# Fitting a minibinder to a helical surface of a C_GCAxxG_C_C family protein

A protein surface that mixes charged and nonpolar side chains poses a chemical problem. A binder gains by shielding the nonpolar groups from water, but it pays for any charge it buries without a partner. The target here, a bacterial C_GCAxxG_C_C family protein, presents such a surface on its helices, and an 87-residue minibinder meets it with helices 1 and 4.

Target sequence: MSMERTDEAVALHVAGSACSQAVFTVFAEELGLEPSVAHRISGGFGGGIGRMGLTCGAVTGGIMALSLALGAADSADQDSKLELYQIVAEYIERLKAFKGSIECRVLLEGADLWTTEGRDTVKARQLSEKVCNPMIREAVEEAERILSEKGIFKG

Starting binder: GQEEFDRIARAFFRLFLRWMTKAEREAFLRRLGIEPAEGGSKEEAIALNAEKLLPFRRRWLAEHGYDPAEEEGFKAFVRFFYRKARQ

This is the structural model for those sequences.
């Protein structure tokens, strides 16, 4: 089960989706959201939020999945809101421990994705395969584990 | 390598077919020259039809000169796949 969803996410990323799109979209249907809507919403988080090298898209994509499944539907539900923050904080700590950082610029060895040189470096060093795809798999696996523990998915 | 791309291709096929209606899946497969397989459930039909797409992909890669162990072939097939799905 987790291998299949991680394979789906990596396939989307290799096919051209941003890390955030790859991770979030593979949860969408099971959480009741149209996959195309999920893909659109998550798009701006690619390249560490609009290629700015900030938070890794695999992480933000996972946070979107956790939020959709577990988040408060309105302002009256403060309990779900606060519980989600705790879940997201633990999620972030686990992903940070996996590669030492959740910052796209750091993970990509300082490459500036807004420059041709930076994008060429990512390609030349195979960082998408060596860094981004493993982050995608870990982000999906950890989000799936959490949602299974909460009874959202059958694990 | 080739095994990883075959595995993620299978996952991609299952995902993409799952997003279609039954009629859309059957029409799409027939446009590729593949007779749709029936299953006892939507999930079974998707799995059976995704398995039929694997040898189709391998033949397509060979016919177009792509190495199944390389990412370029995967991307090229995905572009073809989307084009056919939009017909």
């Amino acid at each position: 089960m987790s291998m299949e969803r991680t394979d789906e996410a990596v396939a989307l990323h290799v096919a051209g989706s941003a890390c955030s799109q790859a991770v979030f979209t593979v949860f969408a249907e099971e959480l009741g959201l149209e996959p195309s809507v999920a893909h659109r919403i998550s798009g701006g988080f690619g390249g560490g939020i609009g290629r700015m090298g900030l938070t890794c898209g695999a992480v933000t994509g996972g946070i979107m999945a956790l939020s959709l499944a577990l988040g408060a539907a309105d302002s009256a539900d403060q309990d779900s809101k606060l519980e989600l923050y705790q879940i997201v904080a633990e999620y972030i700590e686990r992903l940070k421990a996996f590669k030492g950082s959740i910052e796209c610029r750091v993970l990509l060895e300082g490459a500036d994705l807004w420059t041709t040189e930076g994008r060429d470096t990512v390609k030349a060093r195979q960082l998408s395969e060596k860094v981004c795809n493993p982050m995608i798999r870990e982000a999906v696996e950890e989000a799936e584990r959490i949602l299974s523990e909460k009874g959202i998915f059958k694990g | 390598g080739q095994e990883e791309f075959d595995r993620i291709a299978r996952a991609f096929f299952r995902l993409f077919l799952r997003w279609m209606t039954k009629a859309e899946r059957e029409a799409f497969l027939r446009r590729l020259g593949i007779e749709p397989a029936e299953g006892g459930s939507k999930e079974e039909a998707i799995a059976l039809n995704a398995e039929k797409l694997l040898p189709f992909r391998r033949r397509w890669l060979a016919e177009h000169g792509y190495d199944p162990a390389e990412e370029e072939g995967f991307k090229a097939f995905v572009r073809f796949f989307y084009r056919k799905a939009r017909q």

All structures and effects here come from comparing computed models, and none is measured. Each step makes one or more replacements in the parent, meaning the best binder design so far.

## 1. R7P

Once R7P is in the sequence, affinity is predicted to be lower. In the parent, Arg7 on helix 1 lies against the target's Asp7 and forms a salt bridge with it, despite the like charge of target Arg137 nearby. Proline keeps no steady contact, and binder Phe12 and Phe74 both leave target Ala11. The lost ion pair and proline's tendency to distort helices probably both matter. Arg7 stays.

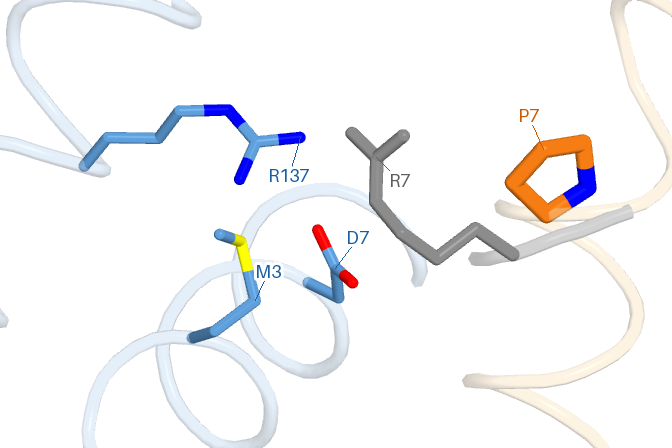
R7P beside target Asp7 and Arg137, with the old side chain in gray, the new one in orange and target residues in blue. Dashes in these pictures mark polar contacts in a single prediction; some don't hold up in repeat predictions, and the text doesn't count them.

## 2. I8R

According to the prediction, I8R makes the binder much worse at holding the target. Ile8, on binder helix 1, rests against target Asp7, Val10 and Ala11. The arginine variant cannot be placed reliably, so its contacts are unknown, though a long, charged side chain plausibly suits this largely nonpolar patch poorly. The parent is kept.

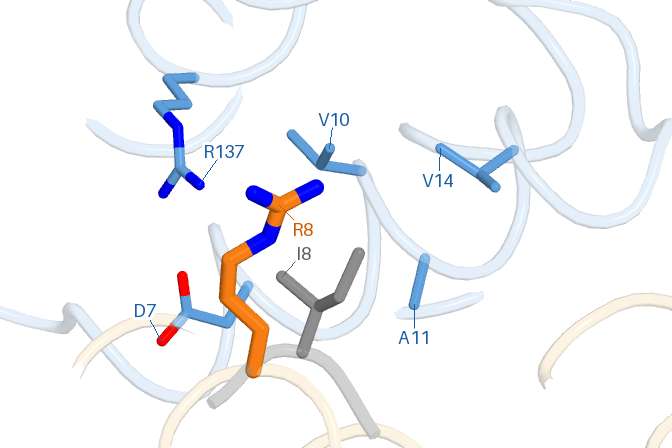
I8R with target Asp7, Val10, Ala11 and Val14.

## 3. F12Y/W19L

By the model's reckoning, the F12Y/W19L variant is a weaker binder than the parent. On helix 1, position 12 trades target Ala11 for Ala15, while leucine at 19 loses the tryptophan's hold on target Thr25 and Pro35. Binder Arg18 also leaves target Glu29. Either replacement could be responsible, and neither is carried forward.

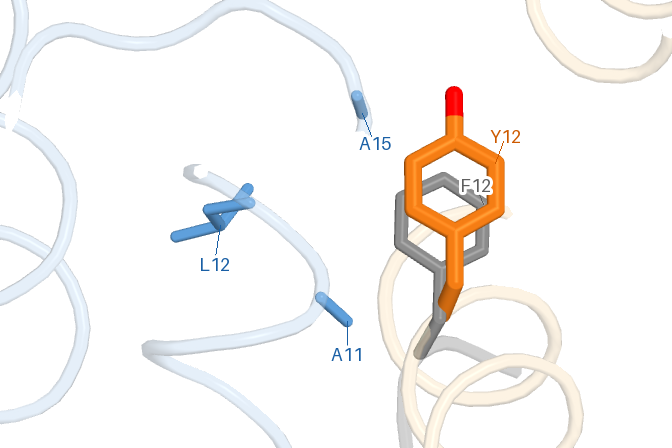
F12Y with target Ala11, Leu12 and Ala15.

## 4. F5Y/R7Y

With F5Y/R7Y in helix 1, affinity is expected to fall. Binder Tyr5 reaches target Val14, where Phe5 has no steady contact. Binder Tyr7 still lies on target Asp7 but exchanges the salt bridge for a hydrogen bond to target Arg137. Meanwhile binder Ile8, Phe12 and Arg18 lose touch with target Asp7, Ala11 and Glu29, respectively. The gains apparently do not repay the losses, and the pair is dropped.

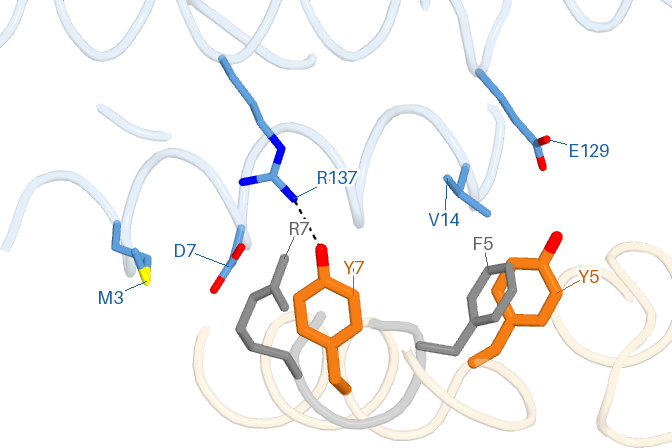
F5Y/R7Y with target Asp7, Val14, Glu129 and Arg137.

## 5. I8L

The prediction is that I8L makes the binder better at holding the target. Leucine keeps target Asp7 and Val10, although both it and binder Phe12 lose target Ala11, so the contacts do not explain the gain. Leucine is just as nonpolar as isoleucine but branches farther from the backbone, which may suit the helix better. This variant becomes the parent.

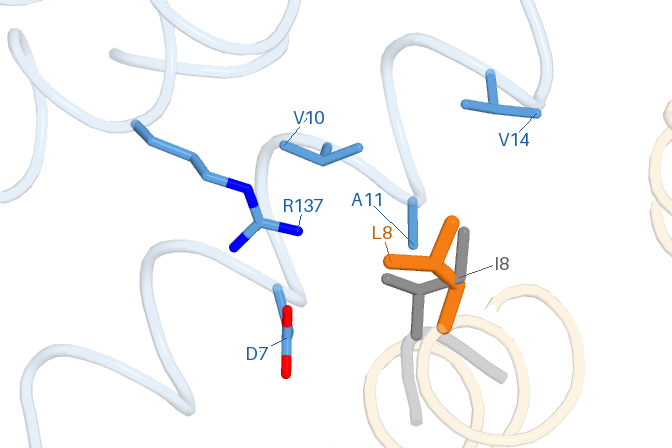
I8L with target Asp7, Val10, Ala11 and Val14.

## 6. V78A

The model rates the V78A variant a much stronger binder than the parent. Position 78, on helix 4, touches target Ala15 both before and after. The new contacts appear elsewhere: binder Phe12 regains target Ala11, binder Phe16 meets target Leu12, and binder Lys75 hydrogen-bonds to the backbone of target Val14. A smaller side chain probably lets the two surfaces settle closer together. V78A joins I8L in the parent.

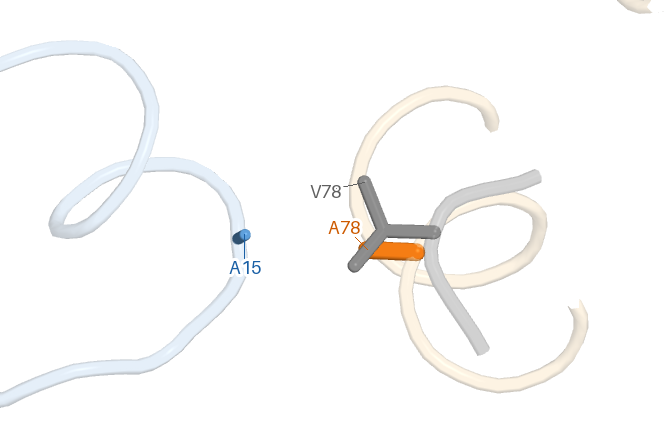
V78A opposite target Ala15.

## 7. W19M/E71M

Once W19M/E71M is in place, predicted affinity is far lower. The parent's Trp19 spans target Thr25, Glu29 and Pro35, whereas methionine reaches only Pro35. On helix 4, Met71 keeps target Val14 and adds Glu129. Binder Lys42 gains a salt bridge to target Glu29, but binder Phe16 leaves target Leu12, and binder Lys75 now touches target Val14 without its hydrogen bond. The cost cannot be divided between the replacements, and both are discarded.

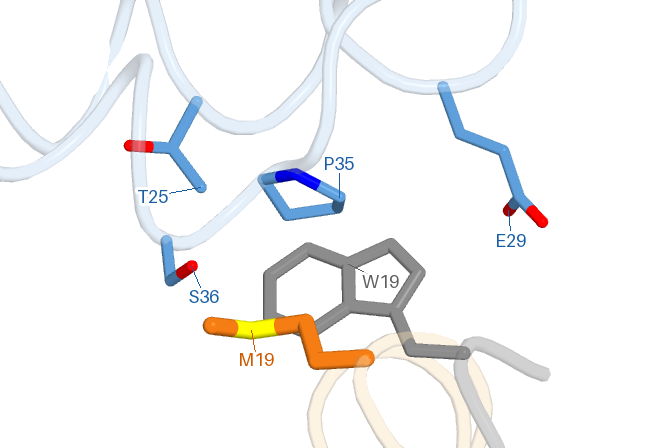
W19M with target Thr25, Glu29, Pro35 and Ser36.

## 8. E71K

According to the prediction, E71K leaves the binder about as good at holding the target as before. Lysine preserves the contact with target Val14 and adds a salt bridge to target Glu129, while binder Lys75 loses its hydrogen bond to the target backbone. These changes may cancel, or the ion pair may earn little against competing water. The parent keeps Glu71.

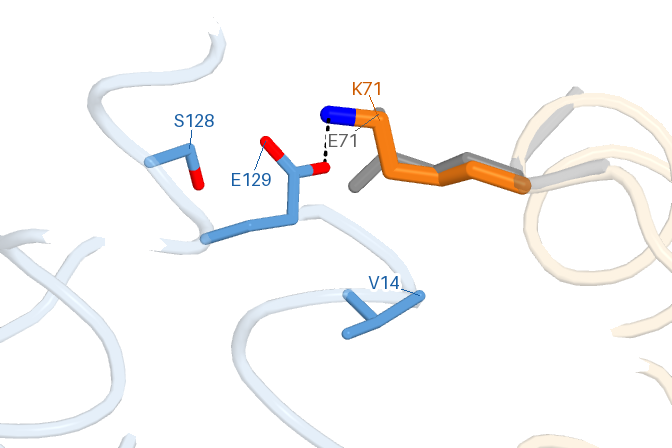
E71K with target Val14, Ser128 and Glu129.

## 9. A78F

By the model's reckoning, the A78F variant binds far more weakly than the parent. The ring still touches target Ala15, but binder Phe16 loses target Leu12. Alanine outranks both valine and phenylalanine here, which suggests that bulk at this point props the helices apart. Ala78 is retained.

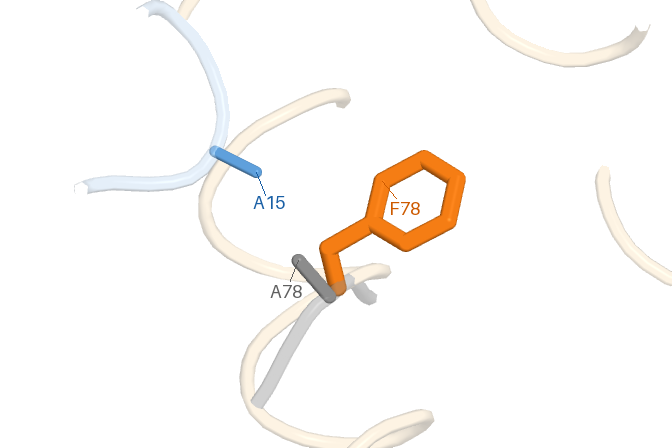
A78F opposite target Ala15.

## 10. L8N

With L8N in the sequence, computed affinity drops sharply. Where leucine sits against target Asp7 and Val10, asparagine only grazes Val10, Ala11 and Val14. Binder Phe12 loses target Ala11 and Leu12, and binder Trp19 loses target Glu29, although binder Lys75 gains target Ala15. A polar amide is probably a poor cover for this nonpolar patch. Leu8 stays.

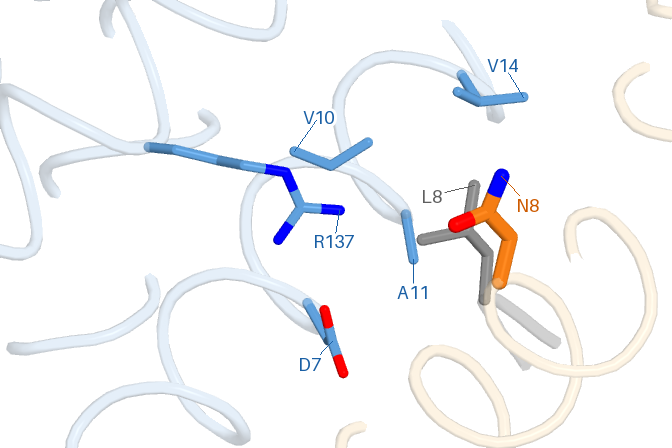
L8N with target Asp7, Val10, Ala11 and Val14.

## 11. W19R

W19R is predicted to make the binder worse at holding the target. Arginine keeps target Pro35 but gives up Thr25 and Glu29, forming no salt bridge with the latter despite the opposite charge. Because this replacement comes alone, it points to the value of tryptophan's broad ring system. The parent is unchanged.

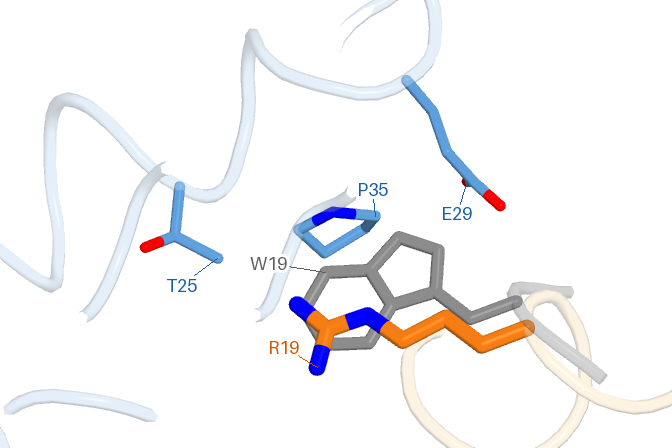
W19R with target Thr25, Glu29 and Pro35.

## 12. F12I

In the model, the F12I variant is a weaker binder than the parent. Both side chains touch target Ala11 and Leu12. Elsewhere, binder Tyr82 gains target Ala15 and binder Phe16 loses target Leu12. These shifts offer no clear explanation, though a flat ring may fill the space better than a branched chain. Phe12 is kept.

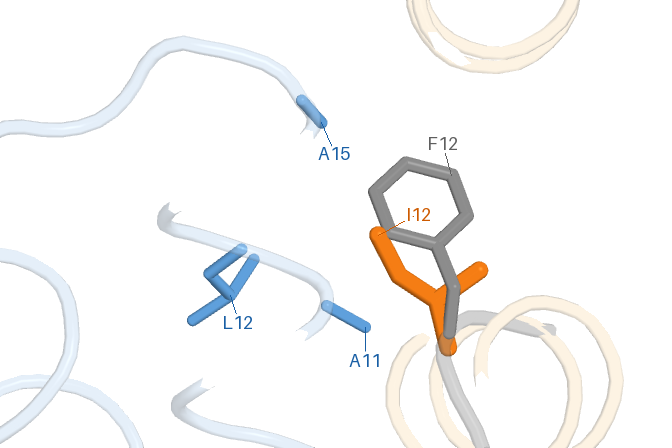
F12I with target Ala11, Leu12 and Ala15.

## 13. W19F

Once W19F is introduced, affinity is expected to be lower. Phenylalanine holds target Pro35 but misses Thr25 and Glu29, and binder Phe16 comes away from target Leu12. Aromatic character alone seems insufficient, so the reach of the larger indole is probably what counts. Trp19 remains.

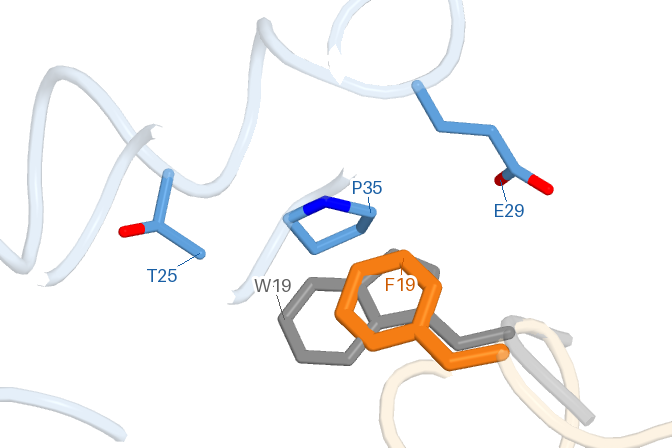
W19F with target Thr25, Glu29 and Pro35.

## 14. F16H/E71K

According to the prediction, F16H/E71K improves the binder's hold on the target. On helix 1, His16 only brushes target Leu12, on which Phe16 rests. Binder Lys71 again touches target Val14 and pairs with Glu129, and binder Lys75 again loses its hydrogen bond. Since E71K alone is about neutral in the same parent, His16 appears to make the difference, by itself or together with Lys71. The contacts do not reveal how. Both replacements enter the parent.

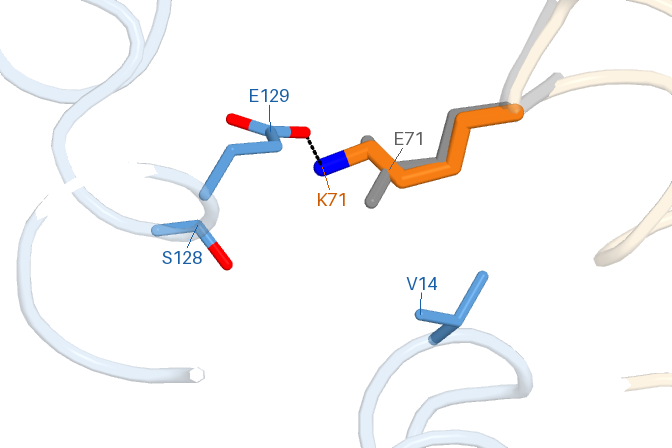
E71K with target Val14, Ser128 and Glu129.

## 15. L8N

By the model's reckoning, the L8N variant of this new parent is a much weaker binder. Leucine here covers target Asp7, Val10 and Ala11, and asparagine keeps only Ala11. Binder Phe12 loses target Ala11 and Leu12, while target Val14 loses binder Lys71 and gains binder Phe5. As in step 10, a polar residue at position 8 seems to unsettle the neighboring packing. The replacement is rejected.

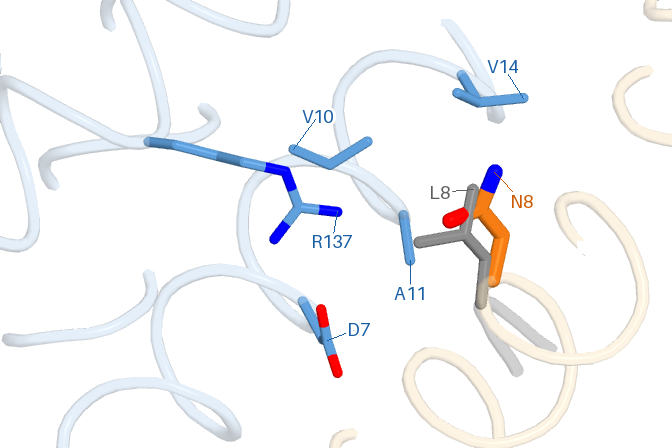
L8N with target Asp7, Val10, Ala11 and Val14.

## 16. R18K/W19N

With R18K/W19N in helix 1, modelled affinity is lower. Binder Arg18 forms salt bridges with target Glu4 and Glu8, whereas lysine pairs only with Glu8. Asparagine at 19 retains target Pro35 but not Thr25 or Glu29. Both losses could contribute, and the parent stands.

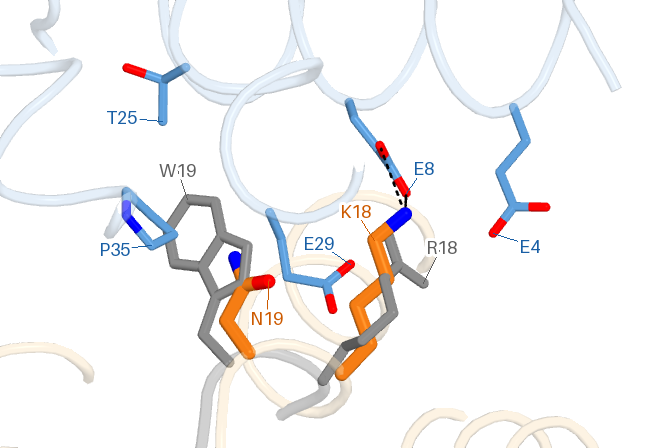
R18K/W19N with target Glu4, Glu8, Thr25, Glu29 and Pro35.

## The resulting design and what the target asks of it

The best design overall is I8L/F16H/E71K/V78A, from step 14. Its interface is modelled with confidence, and it is predicted to bind far better than the starting design.

Final binder: GQEEFDRLARAFFRLHLRWMTKAEREAFLRRLGIEPAEGGSKEEAIALNAEKLLPFRRRWLAEHGYDPAEKEGFKAFARFFYRKARQ

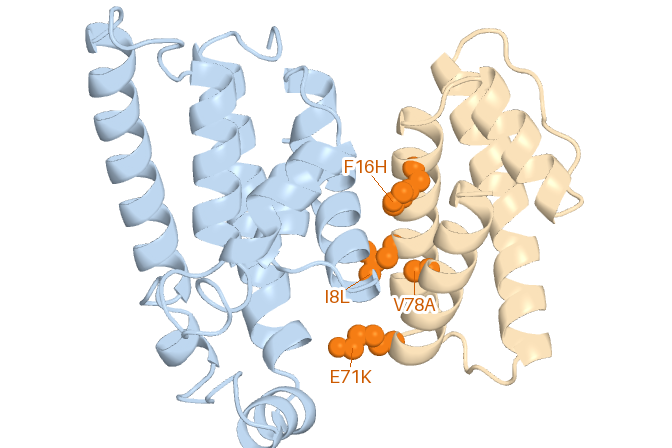
The whole final complex, with the target in pale blue, the binder in pale orange and side chains that differ from the start as orange spheres.

The predictions favor a close-fitting nonpolar center over target Val10, Ala11, Leu12, Val14 and Ala15. On the binder, this means leucine at 8, phenylalanine at 12 and a small alanine at 78. Binder Ala11, Leu15 and Phe74 also pack there, although no step tests them. At binder position 19, tryptophan is preferred, as the only residue tried that stretches across target Thr25, Glu29 and Pro35.

Around that center, the favored design answers acidic residues with positive charge: binder Arg7 pairs with target Asp7, and binder Arg18 with target Glu4 and Glu8. Binder Lys71 pairs with target Glu129, but a predicted gain appears only when histidine at 16 accompanies it.

The predictions argue against proline at binder position 7, charged or polar residues at 8, isoleucine at 12, smaller or more flexible residues at 19, and bulk at 78. An added contact or salt bridge does not ensure a better predicted binder, so each replacement is best judged together with what happens to its neighbors.